Engineer: What are we starting from? The target is a GatB/YqeY domain-containing protein from the Parcubacteria group, and the binder is a 94-residue minibinder.

Target: MTLQNRINDDYMAAFKQHETTAVDAYRMLKTAVKNAEIEARHELSDEETLAVVAKEAKRRRESIAMFTSGGRQDLATHEQAQLAVIEKYLPAQMSDDEISTIVTTVIADLNATPKEFGKVMSAAMAKIAGRADGTRVSAAVKARLK

Starting binder: DDELEELYDALKEFVKETLKLYEEGNFDKKELKKMEKSLEKFEKAYEEIKEKRLEKEEEEDEEEDEEIVKLEEAFRRELIRAVVIIKKIKKALQ

Here is the predicted structure of the unmutated complex.
Amino acid sequence: MTLQNRINDDYMAAFKQHETTAVDAYRMLKTAVKNAEIEARHELSDEETLAVVAKEAKRRRESIAMFTSGGRQDLATHEQAQLAVIEKYLPAQMSDDEISTIVTTVIADLNATPKEFGKVMSAAMAKIAGRADGTRVSAAVKARLK
Amino acid sequence: DDELEELYDALKEFVKETLKLYEEGNFDKKELKKMEKSLEKFEKAYEEIKEKRLEKEEEEDEEEDEEIVKLEEAFRRELIRAVVIIKKIKKALQ
């Protein structure tokens, strides 16, 4: 079963159960995949579909941050519920503690100075392998490479 | 749906006007309160449109319209812009 077929089946189940937040999230994913297929001029592979899902998850995380900083926690909470649906298809995300551990190890292994921020970032991102976005990793590196 | 498109156009105009007032420094606490109330009305109207649309789709067993989904995404982006601008105004009035 392809990732797209899984998303469509999950959409149909959510629609049948009247889960409006989930329905909204699945509709957005399905539309994003269709748009990507139009641009690519072929049906997406599971890897390409996962990339679309990851991009949409990132957009939701950015919206959560914007609504939160804007004092609109109600809107941020709604976005968080949609993000939870989207994240079902992504690899489990690392905790802040796991990121901190990896970053600390990388700095020690490289014997890195603050001038070597880019080198630390590259090595950390390679070890993390997509289980944390670059913004989270960058913050952890900055906090430790002082 | 004509309702969502009209609401989206109105929200775009609201964001444009709000940004202009912010850039000109032409705002006070009374204007901020009006902006917040207006944004709340946009949010409520949008929710009502979505509820009606979901009910219609259940009754008619229709597949979602991709153009409507794109319009909903565009509306959400404008809503985020409004929230950010209003926050900047609120911070400036502290």

Analyst: The structures and binding effects discussed here are all computed predictions, not measurements. The binder's third helix runs along the target's helices, from around Thr31 and Lys34 to Met66, Phe67 and Gly70. Its second helix and the following loop reach the target's Phe15, Asp24 and Arg27, and that helix also pairs with Arg72.

Engineer: Replacements are always in the binder, and the partners we name belong to the target. What about K70S+R76S? Lys70 touches Thr31 and hydrogen-bonds to Asn35, while Arg76 lies against Arg60 and forms a salt bridge with Glu79.

Analyst: Predicted binding is weaker, so the start remains the baseline. Ser70 only grazes its partners and Ser76 has no lasting contact. Serine is probably too short, though either replacement could be responsible.

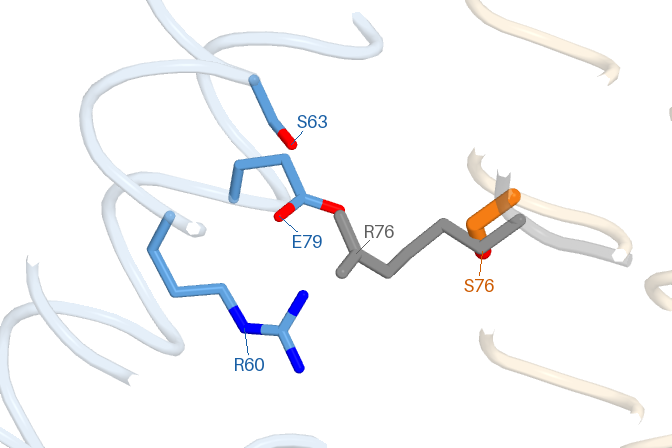
R76S near the target's Arg60, Ser63 and Glu79, with the old side chain gray, the new one orange and target residues blue. Each close-up shows one of several predicted models, with close polar atoms joined by dashes; the description keeps to bonds found in a majority of the models.

Engineer: And V69T+K87H? Val69 rests on Arg27 and Thr31. Lys87 rests on Gly70 and hydrogen-bonds to the target's Ser69 backbone.

Analyst: The pair is predicted to stabilize the complex and becomes the baseline. Thr69 adds contact with Met28, and His87 lies against both Ser69 and Gly70, hydrogen-bonding to their backbones. A compact polar ring may suit that helix end, but the two contributions are not separated.

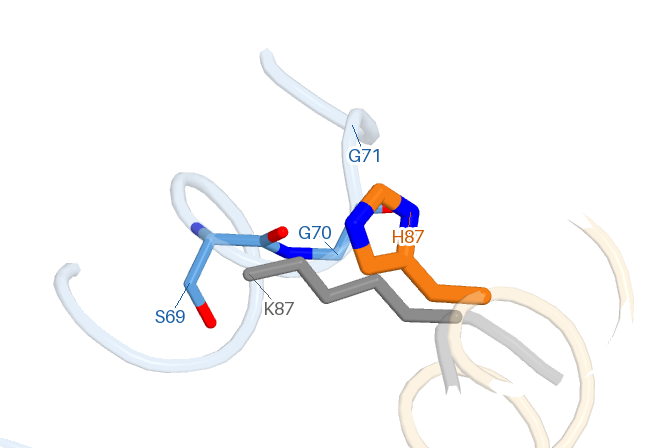
K87H beside the target's Ser69, Gly70 and Gly71.

Engineer: What does T69A+R76K do? Thr69 touches Arg27, Met28 and Thr31, and Arg76 pairs with Glu79 near Arg60.

Analyst: Predicted binding is about the same, and the baseline stays. Ala69 keeps only Thr31. Lys76 packs against Glu79 and preserves the salt bridge, so either positive side chain seems to serve.

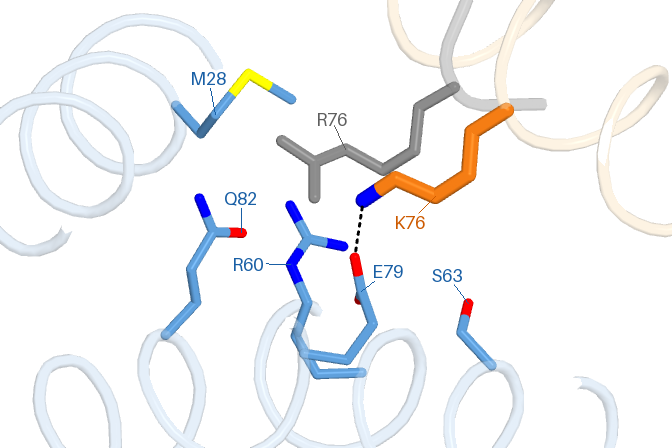
R76K with the target's Met28, Arg60, Ser63, Glu79 and Gln82.

Engineer: And T69A alone, given those same three partners of Thr69?

Analyst: It is expected to make little difference and is not kept. Ala69 touches Arg27 and Thr31 but loses Met28, suggesting that neither this contact nor threonine's hydroxyl matters much.

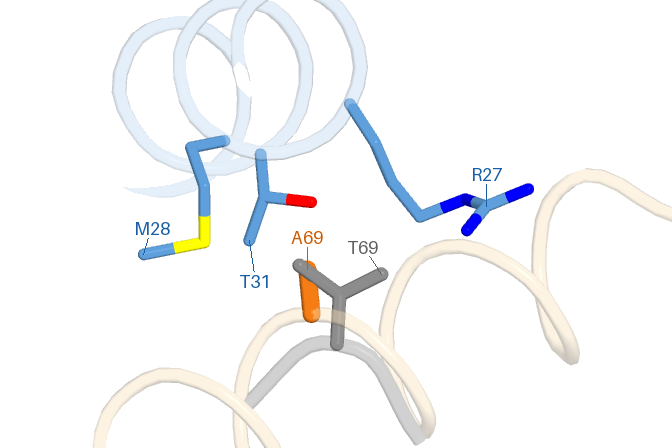
T69A facing the target's Arg27, Met28 and Thr31.

Engineer: How does R76F+I80L fare? Arg76 has its bridge to Glu79, and Ile80 nestles against Ser63, Met66 and Phe67.

Analyst: This design is predicted to diminish binding, so it is dropped. Phe76 touches Phe67 and Glu79 but cannot form a salt bridge, while Leu80 keeps all three partners. The lost charge pair could explain it, as could leucine's different branching.

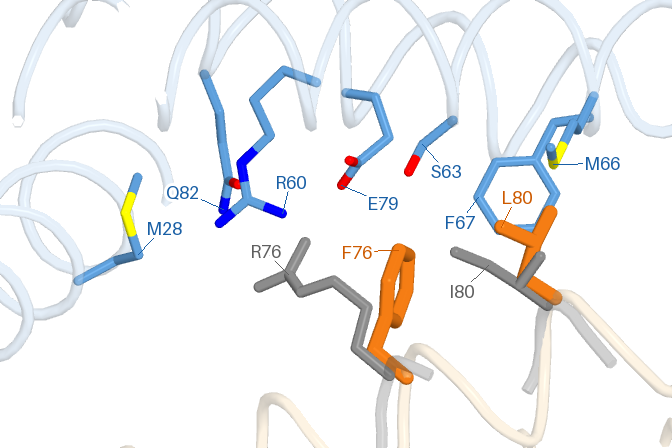
R76F+I80L among target residues including Arg60, Met66, Phe67 and Glu79.

Engineer: What about E58D, in the loop? Glu58 leans on Phe15 and hydrogen-bonds to His18.

Analyst: Predicted binding is stronger, making this the baseline. Yet the shorter Asp58 holds no consistent target contact. Nearby, the binder's Asp65 gains a salt bridge to Arg27 while two other bridges disappear, so the contacts do not explain the gain.

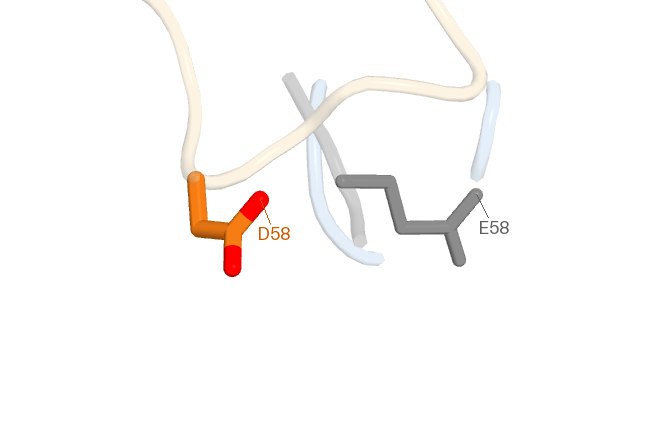
E58D, with the old binder laid onto the new pose and no target residue close enough to draw.

Engineer: And V83Y? Val83, on the third helix, sits against Phe67, Gly70 and Arg72.

Analyst: It is expected to hurt badly and is discarded. The binder no longer has a reliable predicted placement, so no new contacts can be described. Valine probably fills a tight space over the glycine that cannot take a tyrosine ring.

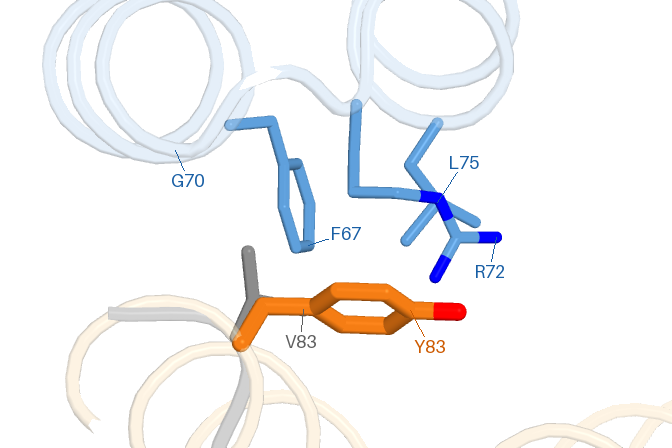
V83Y laid onto the earlier design's pose, with the target's Phe67, Gly70, Arg72 and Leu75.

Engineer: What happens with E66I+R76K? The binder's Glu66 touches Lys34, and Arg76 still pairs with Glu79.

Analyst: Together they are predicted to boost binding, and both join the baseline. Ile66 covers Thr31 as well as Lys34, plausibly meeting their nonpolar carbons. Lys76 keeps the bridge and packs against Glu79. R76K looked neutral in its earlier pairing, which hints at isoleucine, but E66I is not isolated.

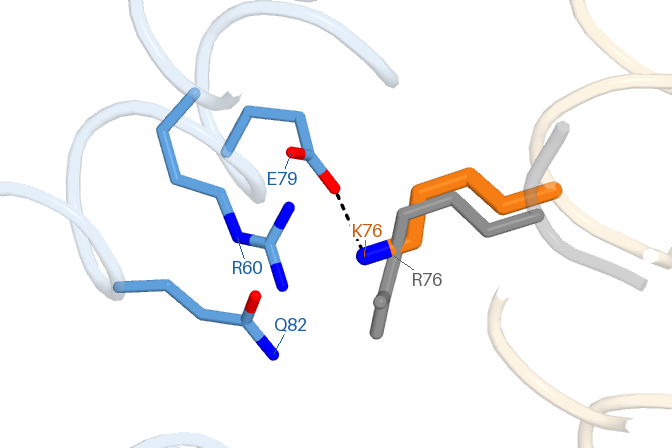
R76K near the target's Arg60, Glu79 and Gln82.

Engineer: And E62Q? Glu62, early in the third helix, forms a salt bridge with Lys34.

Analyst: Predicted binding hardly moves, so Glu62 stays. The uncharged Gln62 makes no persistent contact. The bridge apparently adds little, as is common where water competes for the charges.

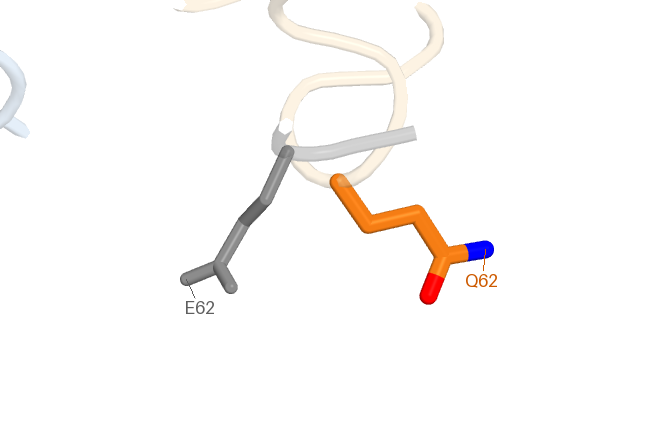
E62Q, with the old binder laid onto the new pose and no target residue within drawing range.

Engineer: What about the reversal, D58E? In the current baseline, Asp58 forms a salt bridge with Arg27.

Analyst: No real change in binding is predicted, and Asp58 remains. Glu58 just brushes Phe15, while the binder's Asp65 pairs with Arg27, perhaps compensating. Aspartate's earlier advantage seems to depend on context.

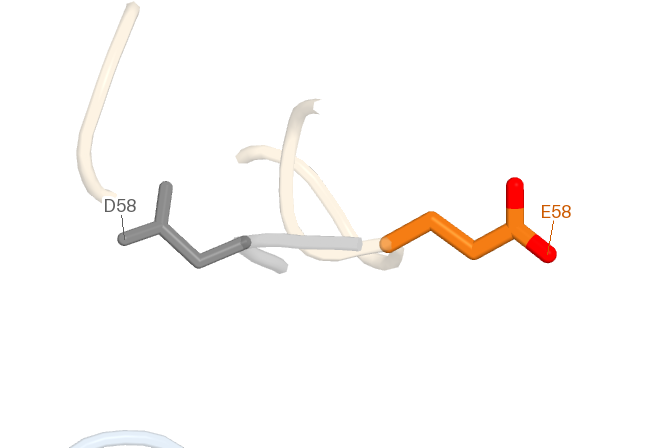
D58E, with the old binder laid onto the new pose and no target residue near enough to show.

Engineer: How about I80T, where Ile80 meets Ser63, Met66 and Phe67?

Analyst: That is predicted to destabilize the complex, so Ile80 stays. Thr80 keeps Met66 and Phe67 but loses Ser63. A smaller, polar side chain probably covers this largely hydrophobic patch less well.

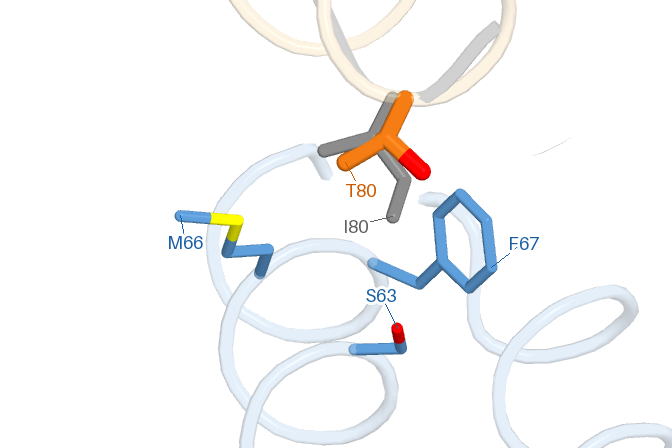
I80T against the target's Ser63, Met66 and Phe67.

Engineer: And E43R+L79F? Glu43 pairs with Arg72 but lies near the negative Asp74. The binder's Leu79 only skims Phe67 and Leu75.

Analyst: Predicted binding is essentially unchanged, and neither is kept. Arg43 trades the bridge for a like-charge encounter with Arg72, while Phe79 settles against Phe67 and Leu75. A loss and a gain may cancel, or both may be minor.

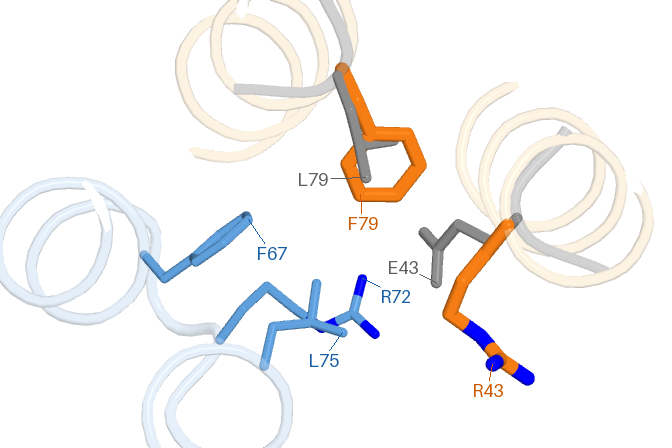
E43R+L79F with the target's Phe67, Arg72 and Leu75.

Engineer: What about D58E+I80F? Asp58 pairs with Arg27, and Ile80 has its usual Ser63, Met66 and Phe67.

Analyst: Predicted binding is much weaker, so the baseline holds. Glu58 touches Tyr11 and bridges to Arg27 and Lys30, while Phe80 loses Ser63. Since D58E alone is neutral, phenylalanine is the likely cause, probably being too bulky to seat as isoleucine does.

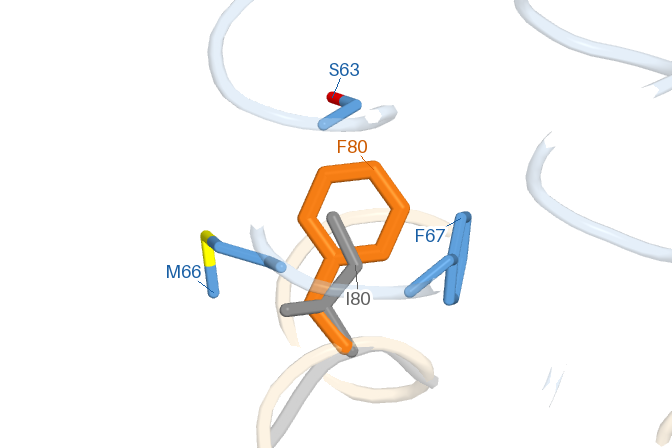
I80F against the target's Ser63, Met66 and Phe67.

Engineer: And V84L? Val84, on the third helix, has no regular contact with the target.

Analyst: It is expected to help and enters the baseline. Leu84 lightly touches the target's Met66, Ser69 and Gly70, and the binder's Leu79 now rests on Phe67. The extra reach may round out the hydrophobic patch, although leucine's own contacts are faint.

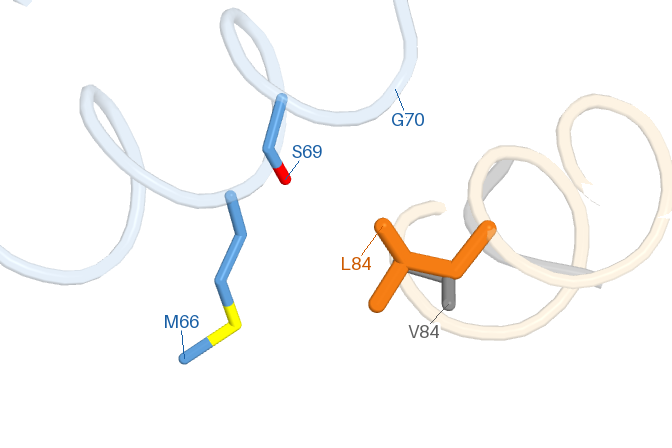
V84L near the target's Met66, Ser69 and Gly70.

Engineer: What does T69A do on this baseline, where Thr69 touches only Thr31?

Analyst: Predicted binding stays level, and Thr69 is retained. Ala69 reaches Thr31 too, so a methyl group appears sufficient.

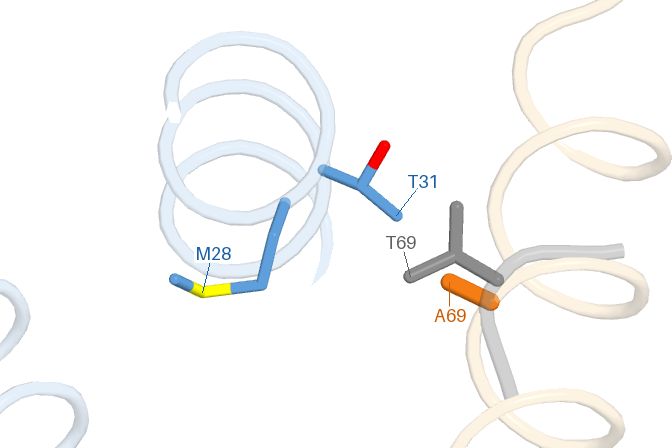
T69A beside the target's Met28 and Thr31.

Engineer: And E55D+I66V? Glu55, on the second helix, grazes Phe15, and Ile66 lies on Thr31 and Lys34.

Analyst: The pair is expected neither to help nor to hurt, and is left out. Asp55 remains marginal, while Val66 keeps both partners and adds Asn35. Either branched hydrophobic residue seems to fit.

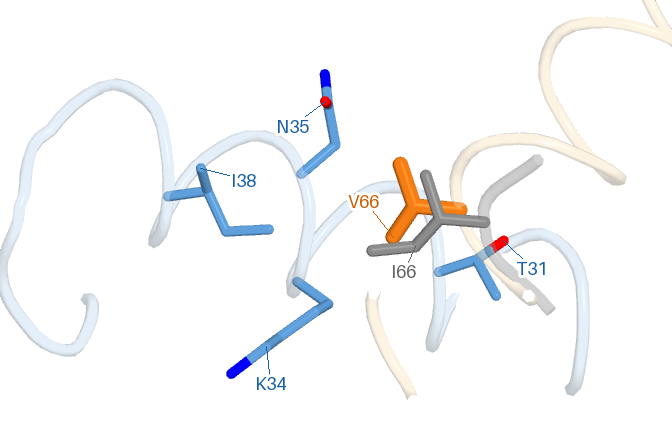
I66V with the target's Thr31, Lys34, Asn35 and Ile38.

Engineer: What about E57P? Glu57, in the loop, rests on Phe15.

Analyst: Predicted binding is similar, so the baseline stands. Pro57 also rests on Phe15, suggesting that this contact needs no charge and that the loop tolerates proline's rigidity.

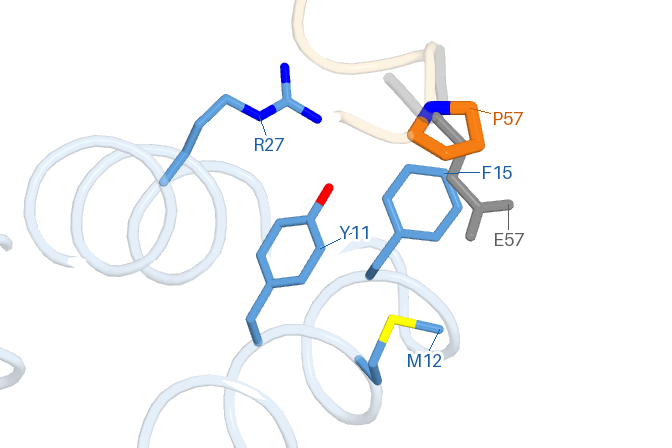
E57P with the target's Tyr11, Met12, Phe15 and Arg27.

Engineer: Which design is best overall?

Analyst: It is the one carrying E58D+I66, reached through E66I, along with V69T+R76K+V84L+K87H. Its predicted binding is far stronger than the start's, and its interface is modelled with confidence.

Final binder: DDELEELYDALKEFVKETLKLYEEGNFDKKELKKMEKSLEKFEKAYEEIKEKRLEKEDEEDEEEDIEITKLEEAFKRELIRAVLIIHKIKKALQ

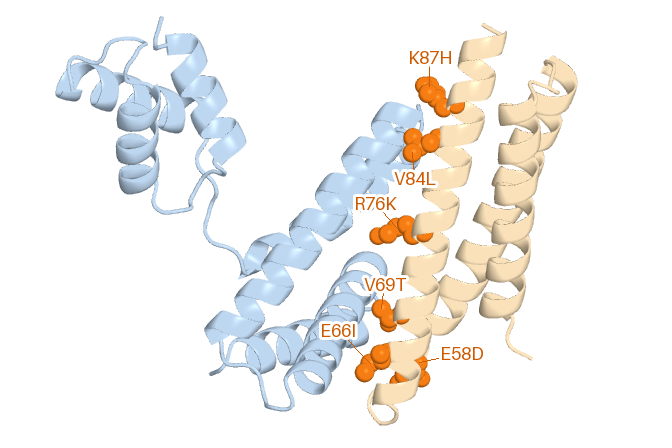
The final complex, with the target pale blue, the binder pale orange and side chains that differ from the start as orange spheres.

Engineer: So what does this target want from a binder?

Analyst: The predictions favor a third helix fitted closely to the target's Ser63, Met66, Phe67 and Gly70. That means isoleucine at binder position 80 and a compact valine at 83, with leucine at 84 along the edge. They also favor histidine at 87 against the target's backbone, a positive side chain at 76 for its Glu79, and a branched hydrophobic residue at 66 over its Thr31 and Lys34, though the evidence for these comes from paired replacements.

Binder positions 57, 62 and 69 appear tolerant, and aspartate's benefit at 58 depends on context. The predictions argue against aromatic bulk at 80 or 83, a small polar residue at 80 and, less certainly, losing the charge at 76.